The surface this binder covers is formed by helices and neighboring loops, with aromatic and aliphatic side chains set among lysines and arginines. It belongs to a DM2 domain-containing protein from a flowering plant (Mesangiospermae), and the binder is a helical miniprotein of 86 residues. Nothing here has been measured: all structures and all changes in binding come from a computational model.

Target sequence: MLSSGSIKPAQKERKPKKEREASDESPRKGKRQKGSTGFLAPLQLSDALMKFIGTGETELPRSDVVKRIWDYIKENNLQDPADKRNIICDEKLKELFEVDYFTGFTVSKLLTAHFIKMK

Starting binder sequence: QNQEEEEEETEEVLAMLKIQEMEARDFLKDNGLEGLLPRVTNIARHYRRRIRRARSYRRKFSILYRLYDVLEEVVDREMRRRARRQ

Folding the sequences together gives this model.
Amino acid sequence: MLSSGSIKPAQKERKPKKEREASDESPRKGKRQKGSTGFLAPLQLSDALMKFIGTGETELPRSDVVKRIWDYIKENNLQDPADKRNIICDEKLKELFEVDYFTGFTVSKLLTAHFIKMK
Amino acid sequence: QNQEEEEEETEEVLAMLKIQEMEARDFLKDNGLEGLLPRVTNIARHYRRRIRRARSYRRKFSILYRLYDVLEEVVDREMRRRARRQ
Repeated sequence: MLSSGSIKPAQKERKPKKEREASDESPRKGKRQKGSTGFLAPLQLSDALMKFIGTGETELPRSDVVKRIWDYIKENNLQDPADKRNIICDEKLKELFEVDYFTGFTVSKLLTAHFIKMK
Repeated sequence: QNQEEEEEETEEVLAMLKIQEMEARDFLKDNGLEGLLPRVTNIARHYRRRIRRARSYRRKFSILYRLYDVLEEVVDREMRRRARRQ
């Protein structure tokens, strides 16, 4: 549900709400068999990331966290309406990423420091 | 023994690259930059090869961070090109 074209009207509507998000299950479902290692392996979360997630998990896969961050960004309308490339951090994201804004495809990069290598 | 550790390190870094590629591709589609999708695909393929070839976790990670920079440069260059067409 990252259709930015729909977002233009949604700047007033507010909630694109990813009504297609569940149907966008296209990419990774066929690869879940690697879940014990690699792409889907749960990794220990930093304290700041655990605080942000707030649900008690101490380990999550990278892909799950990236999705949760993007869901948060969209639900809270943090994309700059004048330039959707930019994410303007609210207080919660500032606390996590320690920046005031970032480019919209760098969530994975910013999260790197928040996964603790378990070996 | 060390081969198994190197394979786990490779798989981890390749997983990070795959997630970044997915994020970048979604961003391009959402922002009218679909013309860059083939370039992102080619860059990702090249960097996967380099990561597999690298012999240490530190080197693999450095290559991944260079990928992040290269993707930002690709988008920035295209945006400058579009501004110049005016």

The binder meets the target through helices 1 and 3. Each variant is built on, and compared with, the current lead, which is at first the starting design.

What does Y68R do in helix 3, where the binder's tyrosine lies against target K109? It is predicted to impair binding severely. The model cannot place this variant reliably, so its contacts are unknown. Putting a positive charge beside a lysine may be costly in this arrangement of the complex.

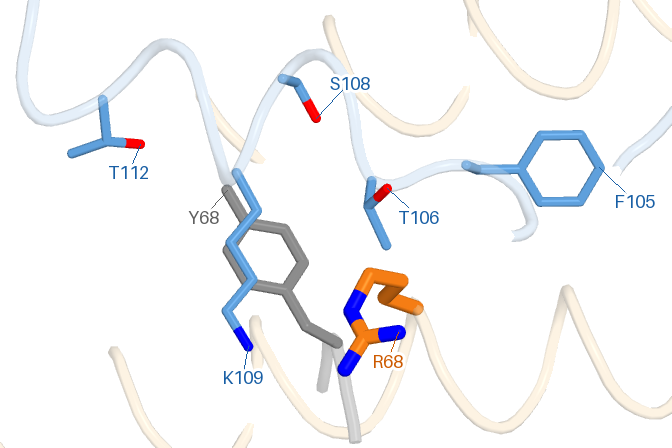
Y68R near target F105, S108 and K109, with the old side chain gray, the new one orange and target residues blue. Here and below, any dashes link polar atoms that lie close in one sampled model; the description keeps to bonds found in a majority of the models.

How does E23R fare in helix 1? The glutamate hydrogen-bonds to target W70, S108 and the backbone of V107 and S108, and rests against W70, F105 and V107. Predicted affinity falls steeply, and no dependable structure emerges. Arginine is longer and donates hydrogen bonds where glutamate accepts them, a likely mismatch for backbone NH groups.

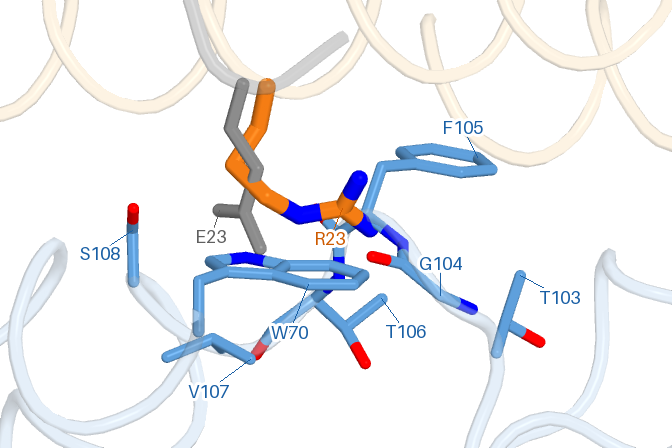
E23R laid onto the earlier pose, beside target W70, V107 and S108.

What about E23L/E72A/V75I, which replaces the same glutamate and two helix 3 residues touching target F105? The calculation strongly disfavors it and leaves its placement uncertain. Leucine cannot hydrogen-bond through its side chain, but the changes around F105 could equally be responsible.

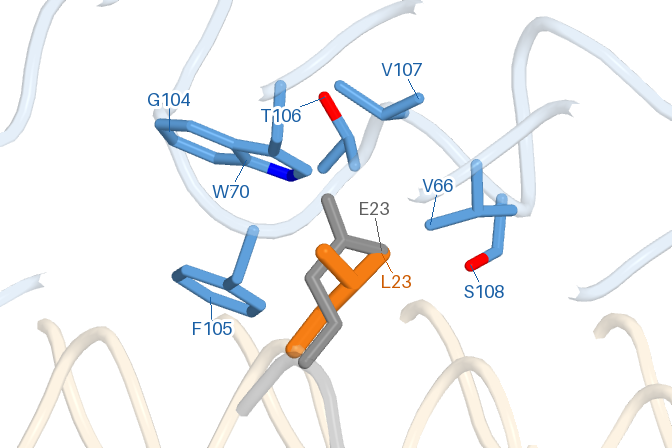
E23L laid onto the earlier pose, near target W70, F105 and S108.

Does K29D matter, reversing a helix 1 charge that has no lasting contact with the target? Predicted affinity is essentially unchanged, and the starting design stays. The aspartate also finds no partner, probably explaining the indifference, although binder E72 now touches target T106.

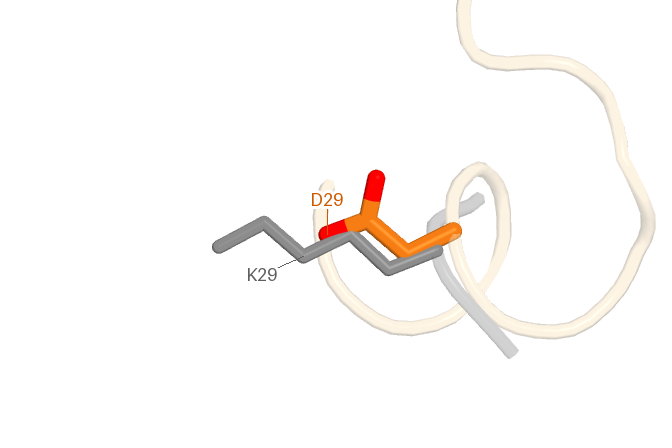
K29D, with no target residue close enough to draw.

What follows from K18Y/K29N/D30N in helix 1, where only K18 has a steady contact, with target F39? The result is a predicted loss. With no trustworthy model of the complex, the contacts offer no explanation, and no single substitution can be blamed.

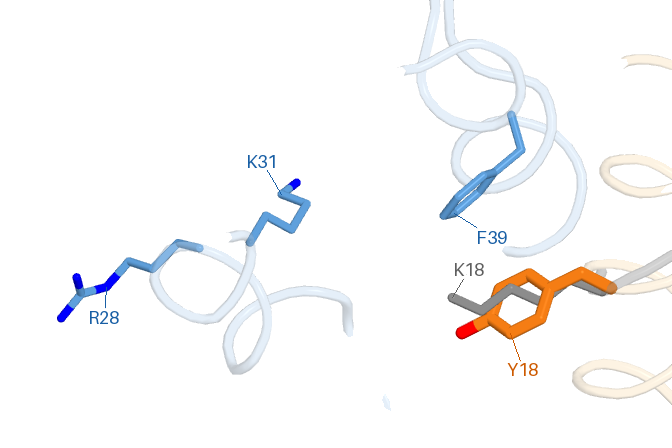
K18Y with target R28, K31 and F39.

What happens with N31L, at a helix 1 asparagine that only grazes target K84 and R85? It is predicted to improve binding and becomes the current lead. Leucine settles against both residues, plausibly because lysine and arginine offer long hydrocarbon stems beneath their charged tips. The binder also shifts: its A24 reaches target F105, F27 reaches W70 and D30 hydrogen-bonds to Q79, while E23 loses F105 and its bond to the V107 backbone.

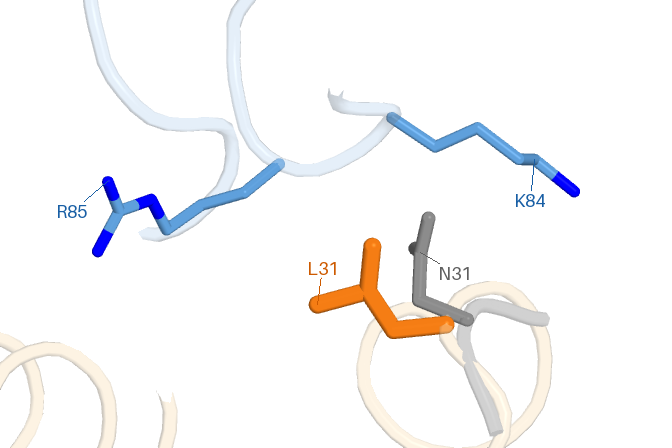
N31L beside target K84 and R85, with the old binder laid onto the new pose.

And Q20L, at a helix 1 glutamine that hydrogen-bonds to target S108 and the backbone of F105? Predicted affinity rises, so the current lead now carries Q20L/N31L. Leucine itself only brushes those residues, and the benefit may come from letting the binder reseat. Binder E23 recovers both lost contacts and Y68 hydrogen-bonds to S108, though M22 leaves target F39.

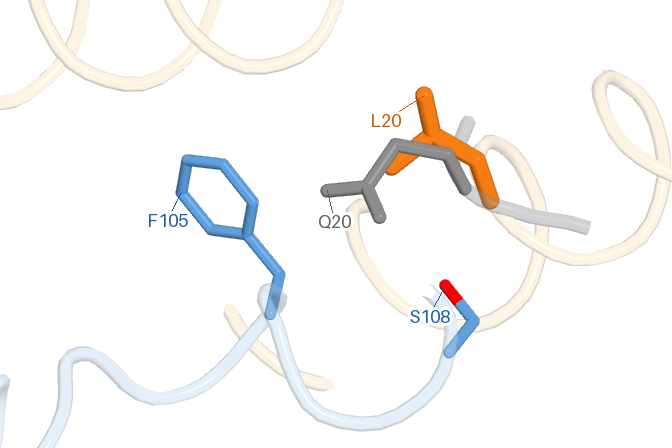
Q20L beside target F105 and S108.

How does the interface respond to E12V/A15Y/D30S in helix 1? Binder E12 forms a salt bridge with target R62, A15 sits against G38, and D30 bonds to Q79 and K84, the latter partly through a salt bridge. The variant is predicted to destabilize the complex greatly, and its position cannot be trusted. Lost charge pairs or crowding by tyrosine could contribute, but these effects cannot be separated.

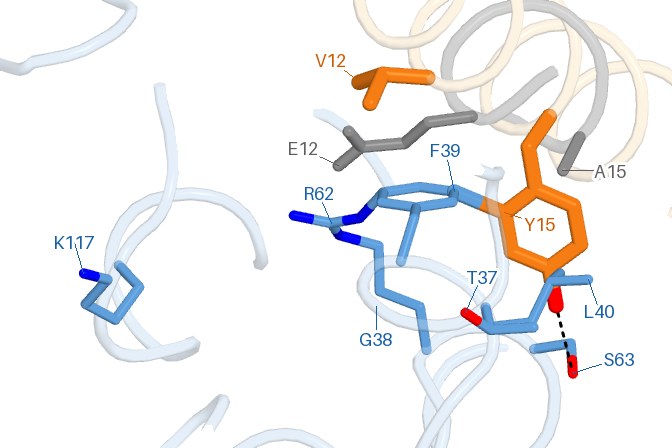
A15Y and E12V near target G38, F39 and R62.

What comes of D26Y, at a helix 1 aspartate with no regular partner on the target? The calculation disfavors it. The tyrosine does reach target W70 and K74, and the binder moves, bringing M22 back to F39. These contacts do not explain the predicted loss, but they show that touching more of the target is no guarantee.

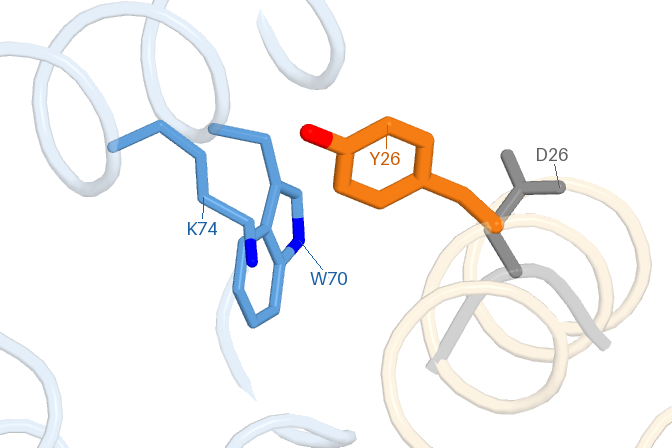
D26Y with target W70 and K74.

What is the effect of E12R/D30N/Y65F? Binder E12 pairs with target R62, D30 bonds to Q79 and K84, and Y65 in helix 3 lies against K109 and hydrogen-bonds to T112. A large loss is predicted. In the shifted complex, R12 merely skims target T37 and K119, N30 has no stable partner, and F65 hardly reaches T112. Giving up so many polar interactions with little in return is the likely cost.

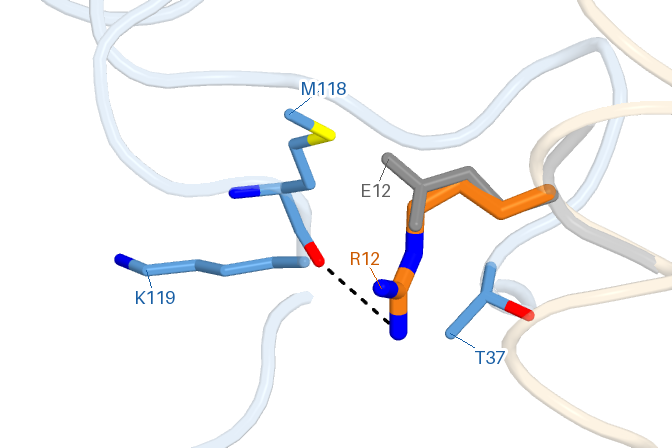
E12R near target T37, M118 and K119, with the old binder laid onto the new pose.

What happens when D26Y/D30S/Y68R are made together? Binder D26 has no steady contact, D30 holds target Q79 and K84, and Y68 lies against T106 and K109, hydrogen-bonding to S108 and the K109 backbone. The combination is predicted to stabilize the complex and becomes the current lead, keeping Q20L/N31L.

Y26 now lies across target V66, K67 and W70, S30 keeps the bond to Q79, and R68 rests on F105 instead of K109. Helix 1 shifts, giving up the E12 salt bridge with target R62 and setting A15 and I19 against L40, and M16 against F39. D26Y and Y68R are each disfavored alone, the latter on the starting design, so their value probably depends on this new seating. None of the three earns the credit individually.

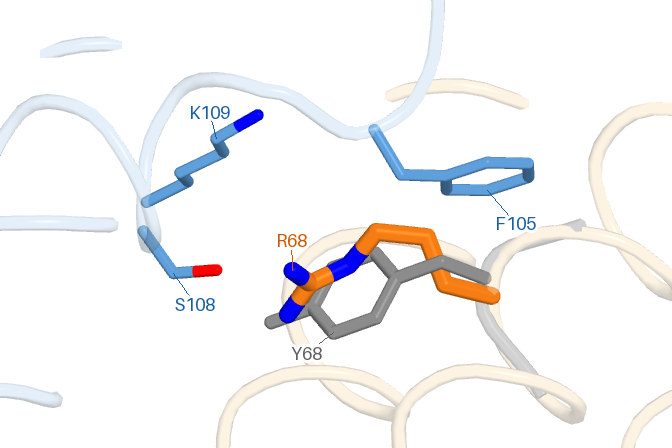
Y68R near target F105, S108 and K109, with the old binder laid onto the new pose.

Does E11A make a difference, at a helix 1 glutamate in faint contact with target Q33? Predicted binding holds level, and the current lead stays. Alanine makes no lasting contact and the binder moves, suggesting that the glutamate contributes little.

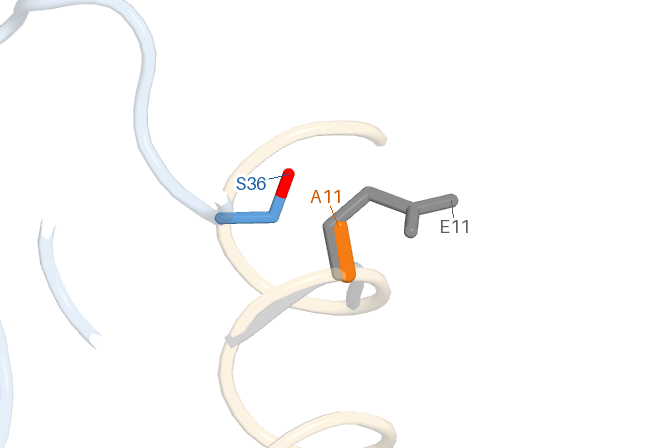
E11A near target S36, with the old binder laid onto the new pose.

What about E4A/E11A/F27M, all in helix 1? The glutamates have little or no contact, while F27 nestles among target W70, R85, G104 and F105. Predicted affinity falls sharply. Methionine touches the same residues, but the binder shifts, with I19 losing target L40 and Y26 losing V66. Since E11A alone is neutral and position 4 makes no steady contact, suspicion falls on F27M: a flexible chain may fill this site less well than a flat ring.

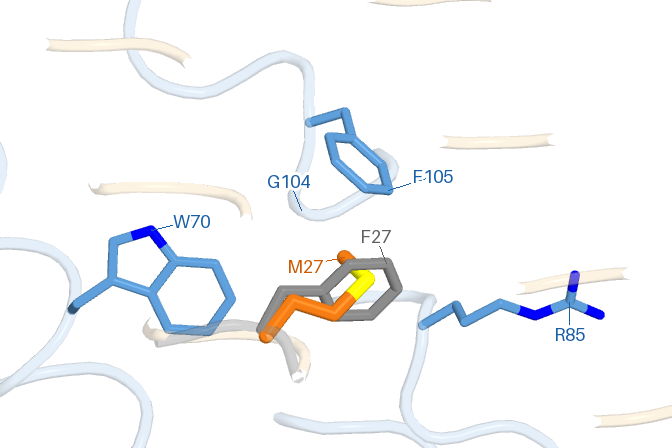
F27M among target W70, R85, G104 and F105, with the old binder laid onto the new pose.

How does E23T fare, when the glutamate touches target F105 and V107 and hydrogen-bonds to S108 and the backbone from T106 to S108? The calculation finds no appreciable change, and the substitution is not kept. Threonine loses those bonds and leans on W70. Helix 1 moves, trading its L40 contacts for others with F39 and S108, which may compensate. The glutamate's network is therefore replaceable in this design.

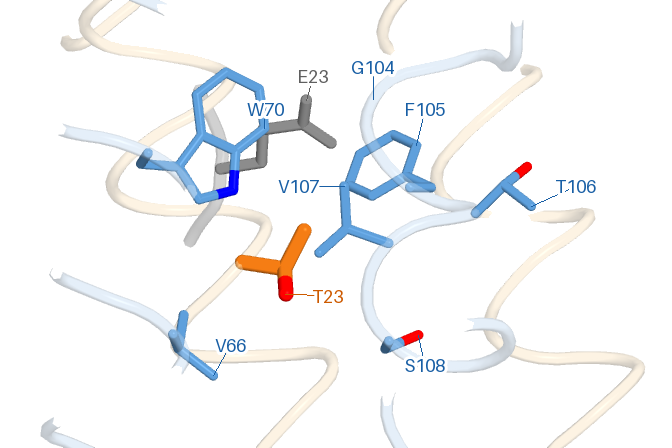
E23T near target W70, F105, V107 and S108.

What does K18E do, at a helix 1 lysine that just reaches target L40? It brings neither a predicted gain nor a loss, leaving the current lead in place. Glutamate is equally peripheral, so charge seems unimportant here, although binder S30 adds a backbone hydrogen bond to target K84.

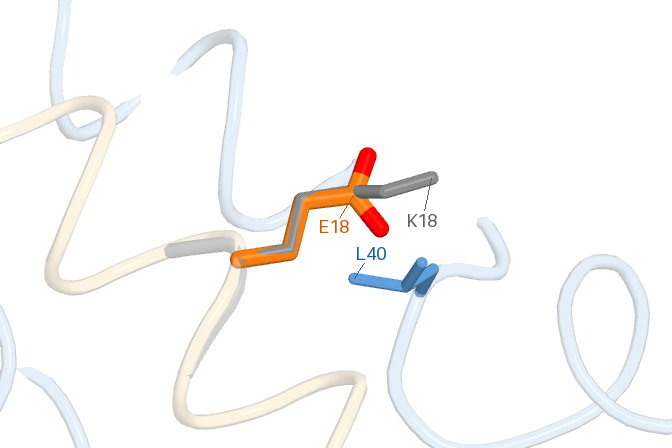
K18E near target L40, with the old binder laid onto the new pose.

And K18E/E23T/F27M, combining changes at the lysine near target L40, the glutamate bonded around S108 and the phenylalanine beside W70 and F105? This variant is predicted to impair binding heavily. E18 meets target F39, T23 touches W70 and V107, and M27 keeps the ring's neighbors, while the shifted helix loses its A15 and I19 contacts with L40. K18E and E23T are each neutral alone, again implicating F27M, though it is never tried by itself and the effects need not be additive.

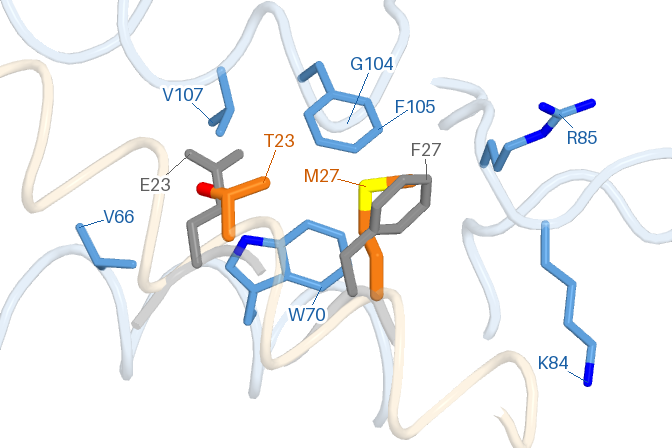
E23T and F27M near target W70, R85, F105 and V107.

The best design overall carries Q20L/D26Y/D30S/N31L/Y68R. Its predicted binding is far better than that of the starting design, and its interface is modelled with confidence.

Final binder sequence: QNQEEEEEETEEVLAMLKILEMEARYFLKSLGLEGLLPRVTNIARHYRRRIRRARSYRRKFSILYRLRDVLEEVVDREMRRRARRQ

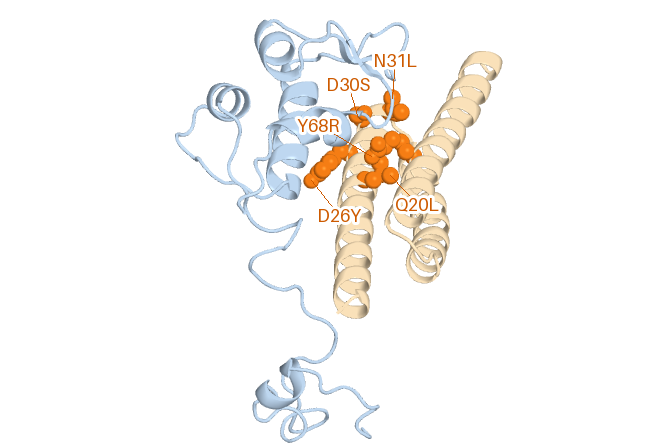
The final complex, with the target pale blue, the binder pale orange and side chains that differ from the start as orange spheres.

For this target, the predictions favor a binder that surrounds F105 and covers W70. Binder F27 touches both and appears to need its aromatic ring, while A24, R68, L71, E72 and V75 close around F105. Leucine is favored at 31, against the stems of target K84 and R85, and at 20, where it seems to help indirectly. Binder D76 pairs with R85, and the nonpolar A15, M16 and I19 cover target F39 and L40. Position 23 suits a glutamate bonded to the target backbone around V107, with threonine tolerated. Y26, S30 and R68 are favored as a set, whereas positions 11, 18 and 29 accept the single substitutions tried.

The calculations argue against arginine at 23, the combinations containing leucine at 23 or methionine at 27, and stripping several polar contacts without replacements. They also discourage introducing Y26 or R68 alone, since what suits those positions appears to depend on how the whole binder sits.